Researcher: The target is ribosomal silencing factor RsfS from a Deltaproteobacteria bacterium: MKNTQASLPSTELVLTCARAAIDKKANHSLIYEVGKLGAFTDYFLITSGASDRQVRAIADAIHRLGREKGMGHPKMEGFDEGRWVLIDFGSVVIHVFHDDIREFYDLESLWTDAPRLGIPAEYYASQGATSAASSSSSSSRA

The starting minibinder is: MKKVKFTKELIEELRELFLKIAKEGDEEIQDEVYKLLEELEKNPGDAKKIVKEVRKELKFIRKKDPEIFSKYFLRILIILRRAAQ

Predicted complex (target, then binder):
Amino acid sequence: MKNTQASLPSTELVLTCARAAIDKKANHSLIYEVGKLGAFTDYFLITSGASDRQVRAIADAIHRLGREKGMGHPKMEGFDEGRWVLIDFGSVVIHVFHDDIREFYDLESLWTDAPRLGIPAEYYASQGATSAASSSSSSSRA
Amino acid sequence: MKKVKFTKELIEELRELFLKIAKEGDEEIQDEVYKLLEELEKNPGDAKKIVKEVRKELKFIRKKDPEIFSKYFLRILIILRRAAQ
Repeated sequence: MKNTQASLPSTELVLTCARAAIDKKANHSLIYEVGKLGAFTDYFLITSGASDRQVRAIADAIHRLGREKGMGHPKMEGFDEGRWVLIDFGSVVIHVFHDDIREFYDLESLWTDAPRLGIPAEYYASQGATSAASSSSSSSRA
Repeated sequence: MKKVKFTKELIEELRELFLKIAKEGDEEIQDEVYKLLEELEKNPGDAKKIVKEVRKELKFIRKKDPEIFSKYFLRILIILRRAAQ
């Protein structure tokens, strides 16, 4: 109902989480609409980092959104190891993997028949599109 | 990086959850669970095969009985995650 800080629809929550992961340079963020296939939650976000440090940074950024958006304290497991962090907001469940652990478990194959929620391309603007913004300004820099 | 490993304790926790699923499920679910449990006992040191067989079973349960799937899925994932510690 509200698009305020008190509560968010699960779609907006999961996209906000994806943005936070991408801002921390997460690899290959994917959102599955698992509620349509009988899971107890609406969305899974699966994302990953190249190191335990990056995994923890991604997970921390996502976990803080729970508090900032008034969702209380999402349950978080596996943070210290930085190999597979699970963050449970209830309506949305987040999986932050180390890249190698993601490949090993291949949770994605469980959901090959699930619809995916597209992530706006603009969330990636700070990573690959910085030169596009510069080129549009006719670059006054050498 | 440490390899993914299923301790004897983790395998027993998986077994107990899947036995509950078998108790609640129909004959097809029961048959599939017993096949999985046999695999877990046969190759307890082969973490990649354990994950593959559990993932295959979860997909079967999801399609066959979404209510059972919803009840047990996250609990099973938490056990799988602990193997990566």

Modeller: All structures and outcomes here are computed, with no experimental confirmation.

Researcher: The first mutant has F69Y and L74F. In the binder's fourth helix, Phe69 rests on the target's Trp111, and Leu74 on its Phe40 and Leu86. What happens to complex formation?

Modeller: It is predicted to be strongly disfavoured. Tyr69 only grazes Trp111, and Phe74 trades Leu86 for Val93. The larger side chains may fit this hydrophobic surface poorly.

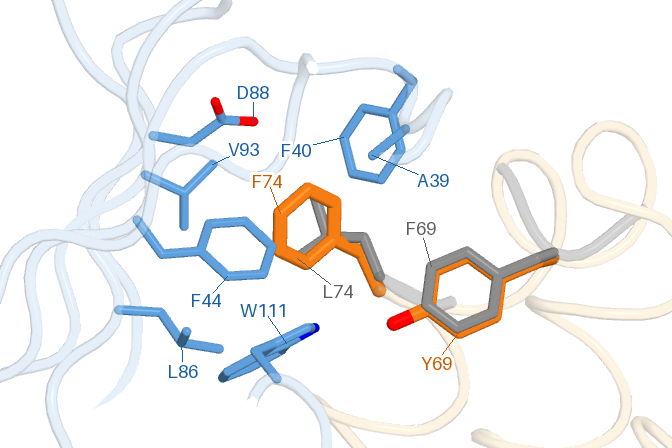
F69Y and L74F near target Phe40, Leu86, Val93 and Trp111, with old side chains gray, new ones orange and target residues blue. Here and below, any dashes link polar atoms that lie close in one sampled model; some don't hold up in repeat predictions, and the text doesn't count them.

Researcher: Take K2M, R62M, K63R and L74I. Lys2's backbone hydrogen-bonds to target Arg83. In helix 3, Arg62 engages target Leu110, Trp111 and Asp113, which Lys63 skims. Is affinity enhanced?

Modeller: No, predicted affinity is comparable. Met2 lies against target Arg83, His98 and Ile101, Met62 against Leu37 and Trp111, and Ile74 against Phe40 and Val93. Arg63 takes over the Asp113 salt bridge, perhaps compensating for Arg62.

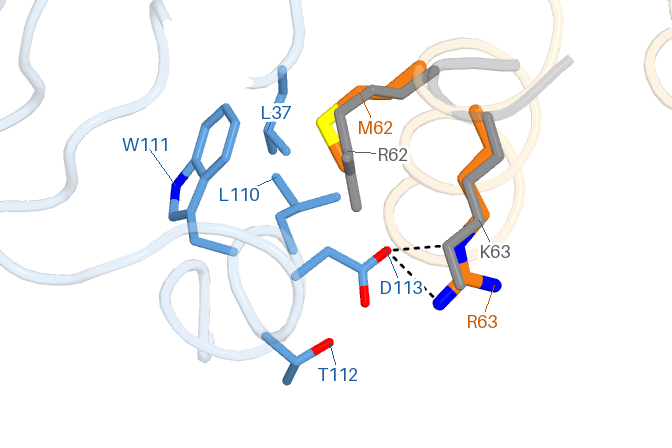
R62M and K63R near target Leu37, Trp111 and Asp113.

Researcher: What about M1Q, F73M, I78Q and A83Q? Met1 touches target Arg83 and His98. In helix 4, Phe73 meets target Phe44, Leu110 and Trp111, Ile78 meets Glu77, and Ala83 brushes Tyr105. Is this a poorer binder?

Modeller: Yes, much poorer in the prediction. Gln78 hydrogen-bonds to target Glu77, but Gln1 and Gln83 hardly engage, and Met73 retains only Phe44. Losing the ring among those hydrophobic residues is a plausible cause.

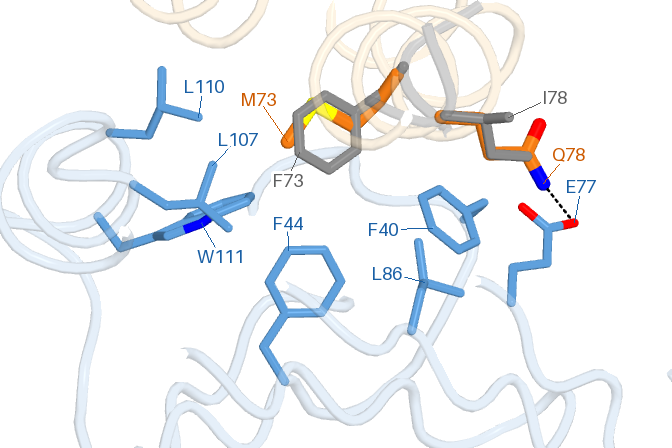
F73M and I78Q near target Phe44, Glu77, Leu110 and Trp111.

Researcher: Consider V4F, R62E, R81A and A84V. Val4 touches target Phe104 and Tyr105, and Arg62 pairs with Asp113. Binder Arg81 meets target Glu77, Gly78 and Trp84, and Ala84 meets Arg83 and Tyr105. An improvement?

Modeller: No, a large predicted step backward. Phe4 and Val84 reach target Ile101, but Glu62 loses its predecessor's contacts and Ala81 keeps only Trp84. Removing positive charge beside acidic residues probably hurts.

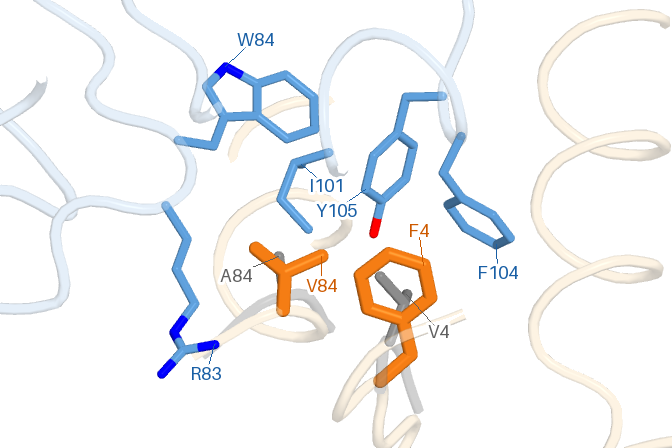
V4F and A84V near target Ile101, Phe104 and Tyr105.

Researcher: With R55N and S70D, how does the complex fare? Arg55, in helix 3, engages target Tyr105, Asp106, Ser109 and Leu110. Ser70, in helix 4, hydrogen-bonds to the target backbone at Gly38 and Phe40.

Modeller: Its formation is predicted to be disfavoured. Asn55 keeps only the Tyr105 backbone bond, probably for lack of reach. Asp70 touches Ala39 and Phe40 but loses the Gly38 bond, perhaps because it cannot donate hydrogen.

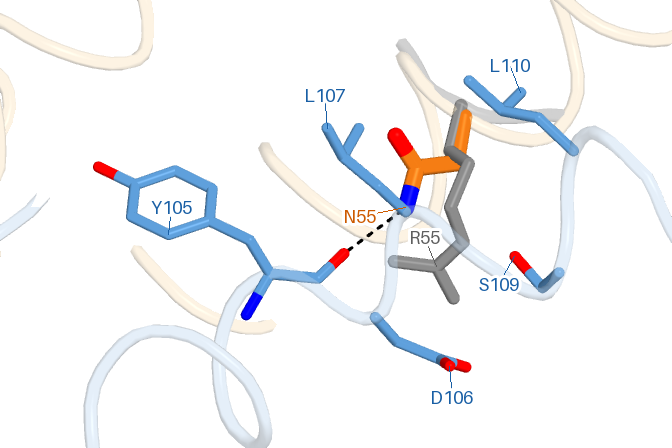
R55N near target Tyr105, Asp106, Ser109 and Leu110.

Researcher: Do V4S, F73E, A84E and Q85K enhance affinity? Val4 and Ala84 share target Tyr105, Phe73 occupies the hydrophobic patch, and terminal Gln85 touches target Glu81.

Modeller: No, predicted affinity is greatly diminished. Ser4 and Glu84 hydrogen-bond to Tyr105, Glu84 pairs with target Arg83, and Lys85 stays against Glu81. But Glu73 keeps only Phe44, and a charge in that patch is likely costly.

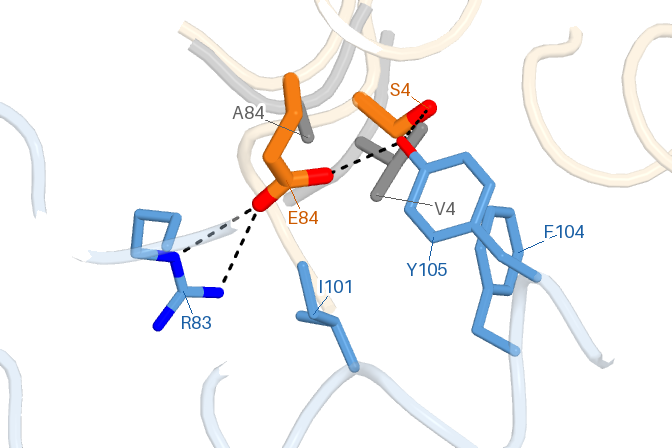
V4S and A84E near target Arg83, Phe104 and Tyr105.

Researcher: Next come K2V, K59L, R62H and A84V. Lys2 and Ala84 bond to target Arg83. In helix 3, Lys59 bonds to target Ser109 and Thr112, and Arg62 to Leu110 and Asp113. A poorer binder?

Modeller: Yes, it is predicted to be poorer. Val2 touches target Asp100 and Phe104, Leu59 touches Leu110, His62 meets Leu37 and Trp111, and Val84 adds Trp84 and Ile101. That packing apparently cannot replace the lost polar bonds.

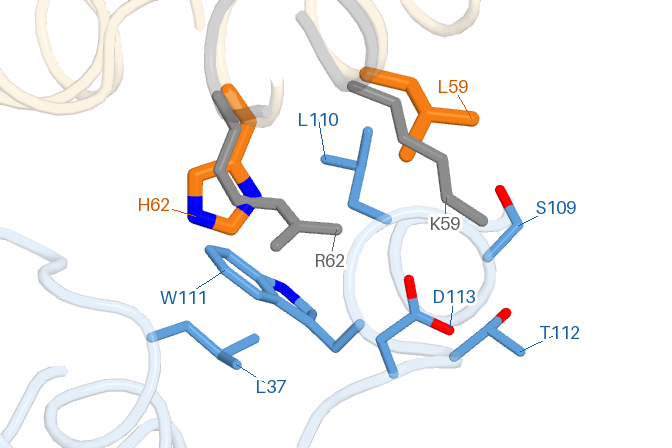
K59L and R62H near target Leu37, Ser109, Leu110 and Asp113.

Researcher: Are F69L and S70H an improvement? Phe69 leans on target Trp111, and Ser70 bonds to the Gly38 and Phe40 backbone.

Modeller: No, a predicted step backward. Leu69 scarcely reaches Trp111, and His70 holds Phe40 but not Gly38. Either loss could be responsible.

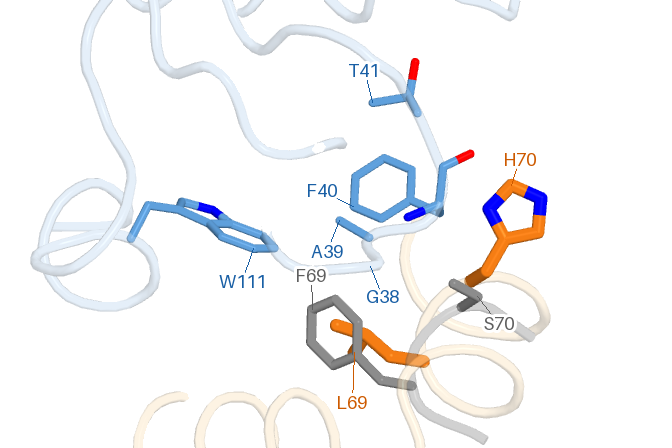
F69L and S70H near target Gly38, Phe40 and Trp111.

Researcher: How do R55I and F69D affect complex formation? Arg55 hydrogen-bonds to target Tyr105 and Ser109, while Phe69 contacts Trp111.

Modeller: The prediction disfavours it. Ile55 touches only Leu110, and Asp69 has no lasting contact. Isoleucine's side chain cannot hydrogen-bond, and aspartate is probably a poor substitute for a ring beside tryptophan.

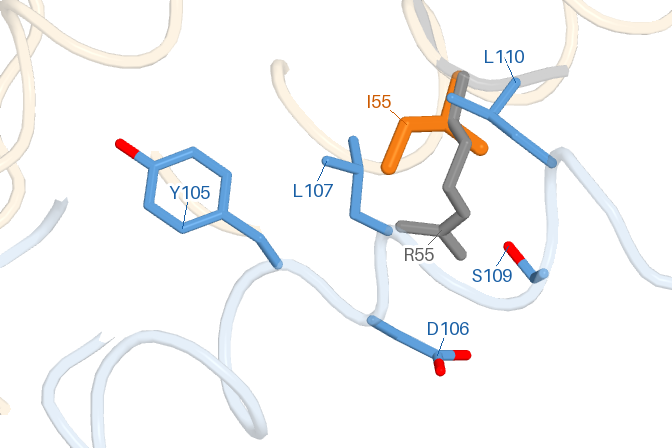
R55I near target Tyr105, Ser109 and Leu110.

Researcher: Do R55K and S70N enhance affinity? Arg55 lies against target Asp106 without a salt bridge, and Ser70 bonds to the loop at Gly38 and Phe40.

Modeller: Yes, predicted affinity is enhanced, and this mutant becomes the baseline. Lys55 keeps the Tyr105 and Ser109 bonds and adds a salt bridge and backbone bond to Asp106. Asn70 preserves both loop bonds and also touches Ala39. Each seems to extend an existing polar network, though their contributions cannot be separated.

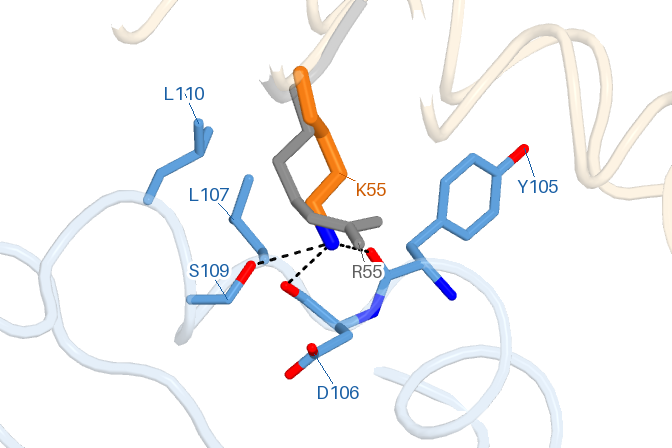
R55K near target Tyr105, Asp106, Ser109 and Leu110.

Researcher: Now take K55R, K59Q, N70Y and Q85W. Lys55 pairs with target Asp106, Lys59 touches Leu110, Asn70 holds the loop, and Gln85's backbone bonds to Arg83. Is this a poorer binder?

Modeller: Yes, far poorer by prediction. Gln59 bonds to target Ser109, but Arg55 lacks the salt bridge and Trp85 makes only glancing contact. Tyr70 spreads over Val34 and Leu37 to Ala39 without the backbone bonds. Its bulk may disturb binder residues 73 and 74, which both lose target Phe40.

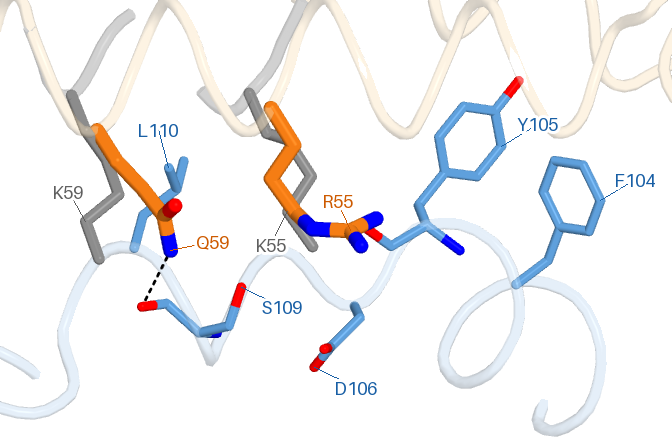
K55R and K59Q near target Asp106, Ser109 and Leu110.

Researcher: What of K2H, I50V, F73Y and I78R? In this baseline, Lys2 skims target Arg83, Ile50 in helix 3 has no stable partner, Phe73 meets Phe40, Phe44, Leu110 and Trp111, and Ile78 grazes Leu86. An improvement?

Modeller: Yes, a predicted improvement, so all four carry into the baseline. Tyr73 keeps the ring's contacts and hydrogen-bonds to Trp111. Arg78 forms salt bridges with target Glu77 and Asp88. His2 bonds to target Arg83 and His98 and touches Asp100 and Ile101, while Val50 stays uninvolved. Adding polar partners while preserving the packing probably helps, but no single change can take the credit.

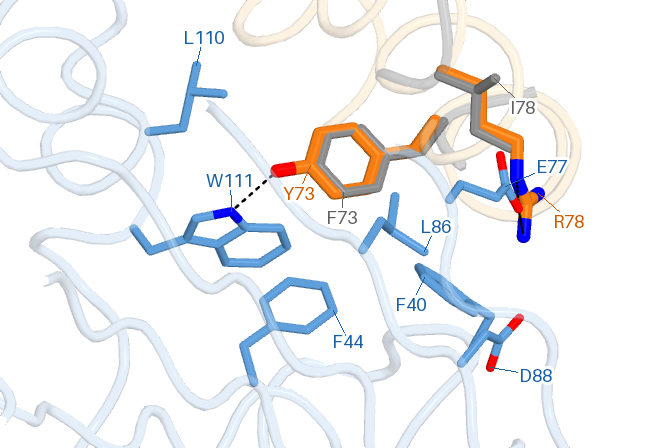
F73Y and I78R near target Phe44, Glu77, Asp88 and Trp111.

Researcher: What do K55R, Y73H, L77A and L80I do to the complex? Lys55 pairs with target Asp106, and Tyr73 fills the hydrophobic patch. In helix 4, Leu77 touches target Trp84 and Leu107, and Leu80 meets Trp84 and Tyr105.

Modeller: Its formation is predicted to be heavily disfavoured. Arg55 loses the Asp106 and Ser109 bonds, His73 loses Phe40 and Leu110, and Ala77 loses Leu107. Ile80 still touches both partners. The smaller residues at 73 and 77 likely leave the hydrophobic centre underfilled.

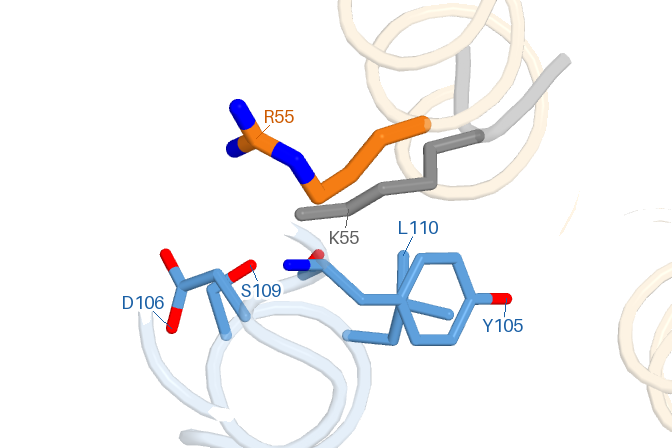
K55R near target Tyr105, Asp106, Ser109 and Leu110.

Researcher: Is affinity enhanced by A47G, K48R, L77Y and R81A? In helix 3, Ala47 brushes target Phe104 and Lys48 rests on it. Leu77 meets target Trp84 and Leu107, and Arg81 spans Glu77, Gly78 and Trp84.

Modeller: No, it is predicted to fall sharply. The Phe104 contacts persist, and Tyr77 adds target Phe44, His95, Leu110 and a Trp111 hydrogen bond. However, binder Tyr73 loses Phe40 and Leu110, suggesting crowding, and Ala81 retains only Trp84.

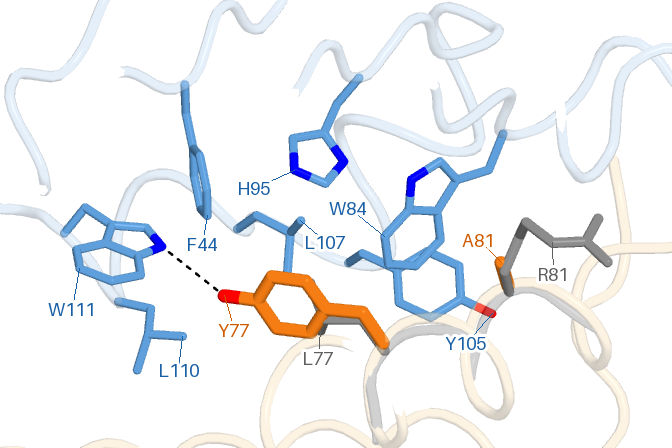
L77Y and R81A near target Phe44, Trp84, His95 and Trp111.

Researcher: Do H2L and L80V make a poorer binder? His2 hydrogen-bonds to target Arg83 and His98, while Leu80 touches Trp84 and bonds through its backbone to Tyr105.

Modeller: No, it is predicted to be equivalent, and the baseline stays. Leu2 covers the same neighbours without hydrogen bonds, suggesting those bonds are dispensable. Val80 leaves Trp84 but lies against Tyr105 and keeps the backbone bond.

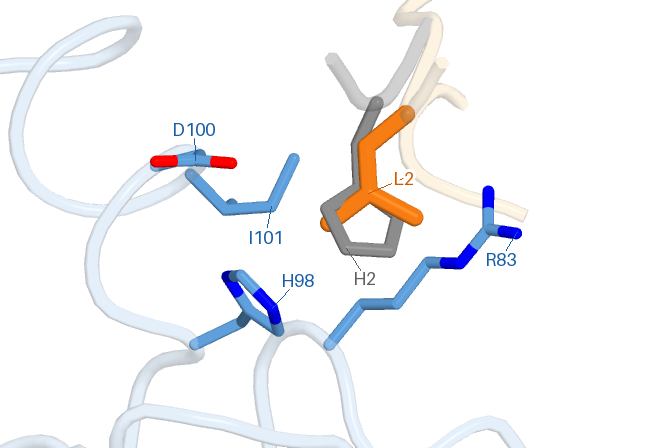
H2L near target Arg83, His98, Asp100 and Ile101.

Researcher: Are K55Y, Y73R, L74V and L77V an improvement? Lys55 pairs with target Asp106, Tyr73 bonds to Trp111, Leu74 meets Phe40 and Val93, and Leu77 meets Trp84 and Leu107.

Modeller: No, a major predicted setback. Tyr55 contacts Tyr105, Leu107 and Leu110 but gives up the salt bridge. Arg73 abandons the patch for target Thr41, Val74 disengages, and Val77 keeps only Trp84. Much of helix 4's hydrophobic grip disappears, which probably explains the drop.

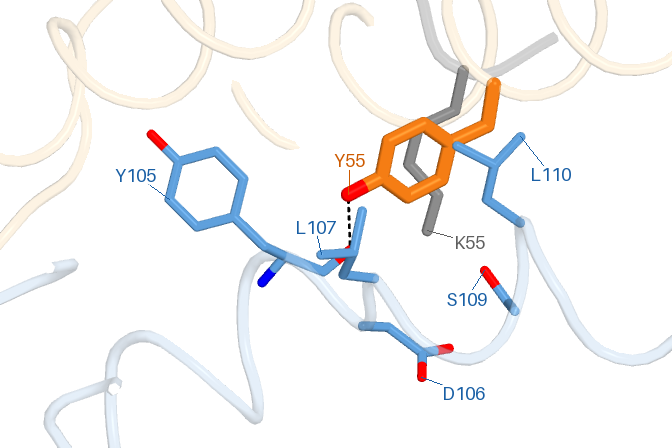
K55Y near target Tyr105, Asp106, Leu107 and Leu110.

Researcher: How do L80W and A84I affect complex formation? Leu80 lies on target Trp84, and Ala84, in the binder's tail, touches target Ile101 and Tyr105.

Modeller: It is predicted to be essentially unaffected, so neither is kept. Trp80 extends over target Tyr105 and Leu107, and Ile84 reaches Arg83 and Trp84. Meanwhile, binder His2 loses its His98 bond and Arg78 its Asp88 salt bridge, possibly offsetting the extra packing.

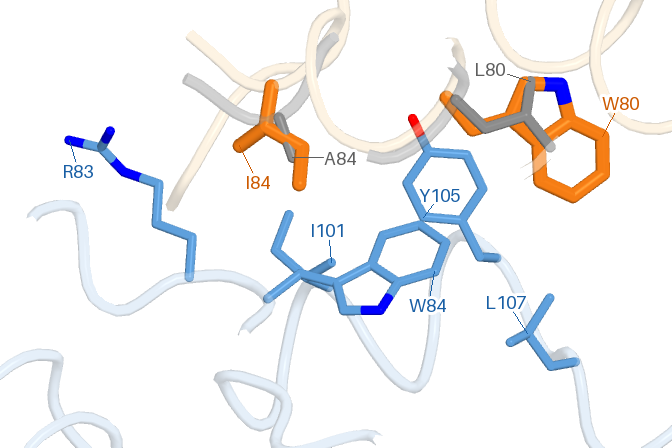
L80W and A84I near target Trp84, Ile101, Tyr105 and Leu107.

Researcher: Do L77V and R81Y enhance affinity? Leu77 touches target Trp84 and Leu107, and Arg81 lies along target Glu77, Gly78 and Trp84.

Modeller: No, predicted affinity is diminished. Tyr81 keeps those neighbours and hydrogen-bonds to Glu77, but lacks arginine's charge. Val77 seems too short to reach Leu107. Either could account for the decline.

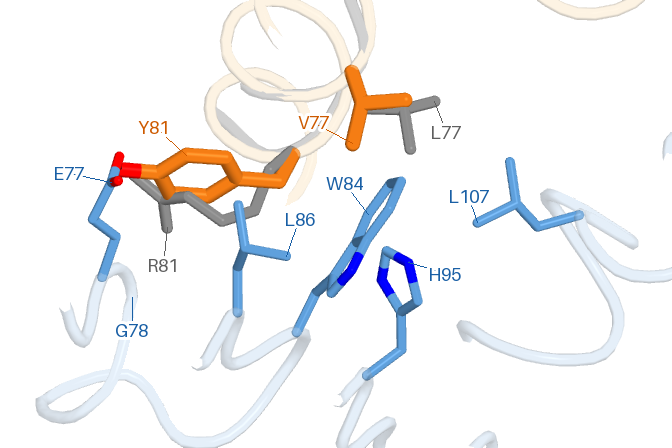
L77V and R81Y near target Glu77, Gly78, Trp84 and Leu107.

Researcher: Which design is best overall?

Modeller: The one carrying K2H, I50V, R55K, S70N, F73Y and I78R. It is predicted to bind better than the start, with a confidently modelled interface: MHKVKFTKELIEELRELFLKIAKEGDEEIQDEVYKLLEELEKNPGDAKKVVKEVKKELKFIRKKDPEIFNKYYLRILRILRRAAQ

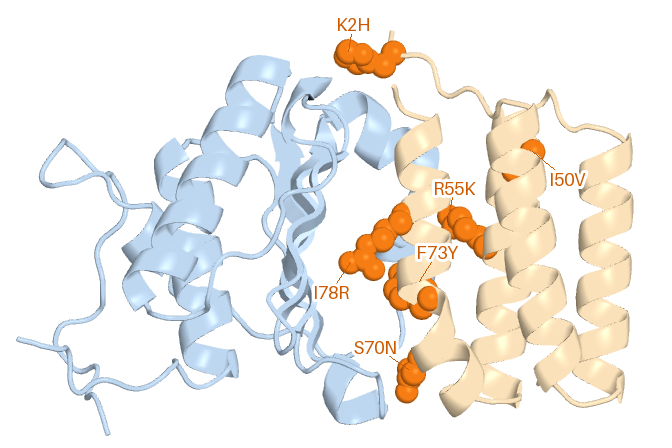
The final complex, with the target pale blue, the binder pale orange and changed side chains as orange spheres.

Researcher: What does this target want from a binder?

Modeller: The predictions favour a well-fitted hydrophobic centre edged with polar bonds, though every mutant combines changes, so individual preferences are inferred. Binder position 73 suits tyrosine or phenylalanine against target Phe40, Phe44, Leu110 and Trp111. Phe69 covers Trp111, a leucine-sized residue at 74 covers Phe40, and Leu77 spans Trp84 and Leu107. Binder Val4, Lys48 and Val51 gather around target Phe104.

At the edges, the predictions favour lysine at 55 for target Asp106, and a small hydrogen-bond donor such as asparagine at 70 for the Gly38 to Phe40 backbone. They also favour arginine at 62 near target Asp113, and at 78 and 81 beside target Glu77. Binder positions 2, 80 and 84 appear more tolerant.

They argue against charged or smaller residues at 73, shrinking or enlarging 77, bulky rings at 70, and stripping positive charge from beside the target's acidic residues. Extra contacts appear to offer little when they displace existing ones.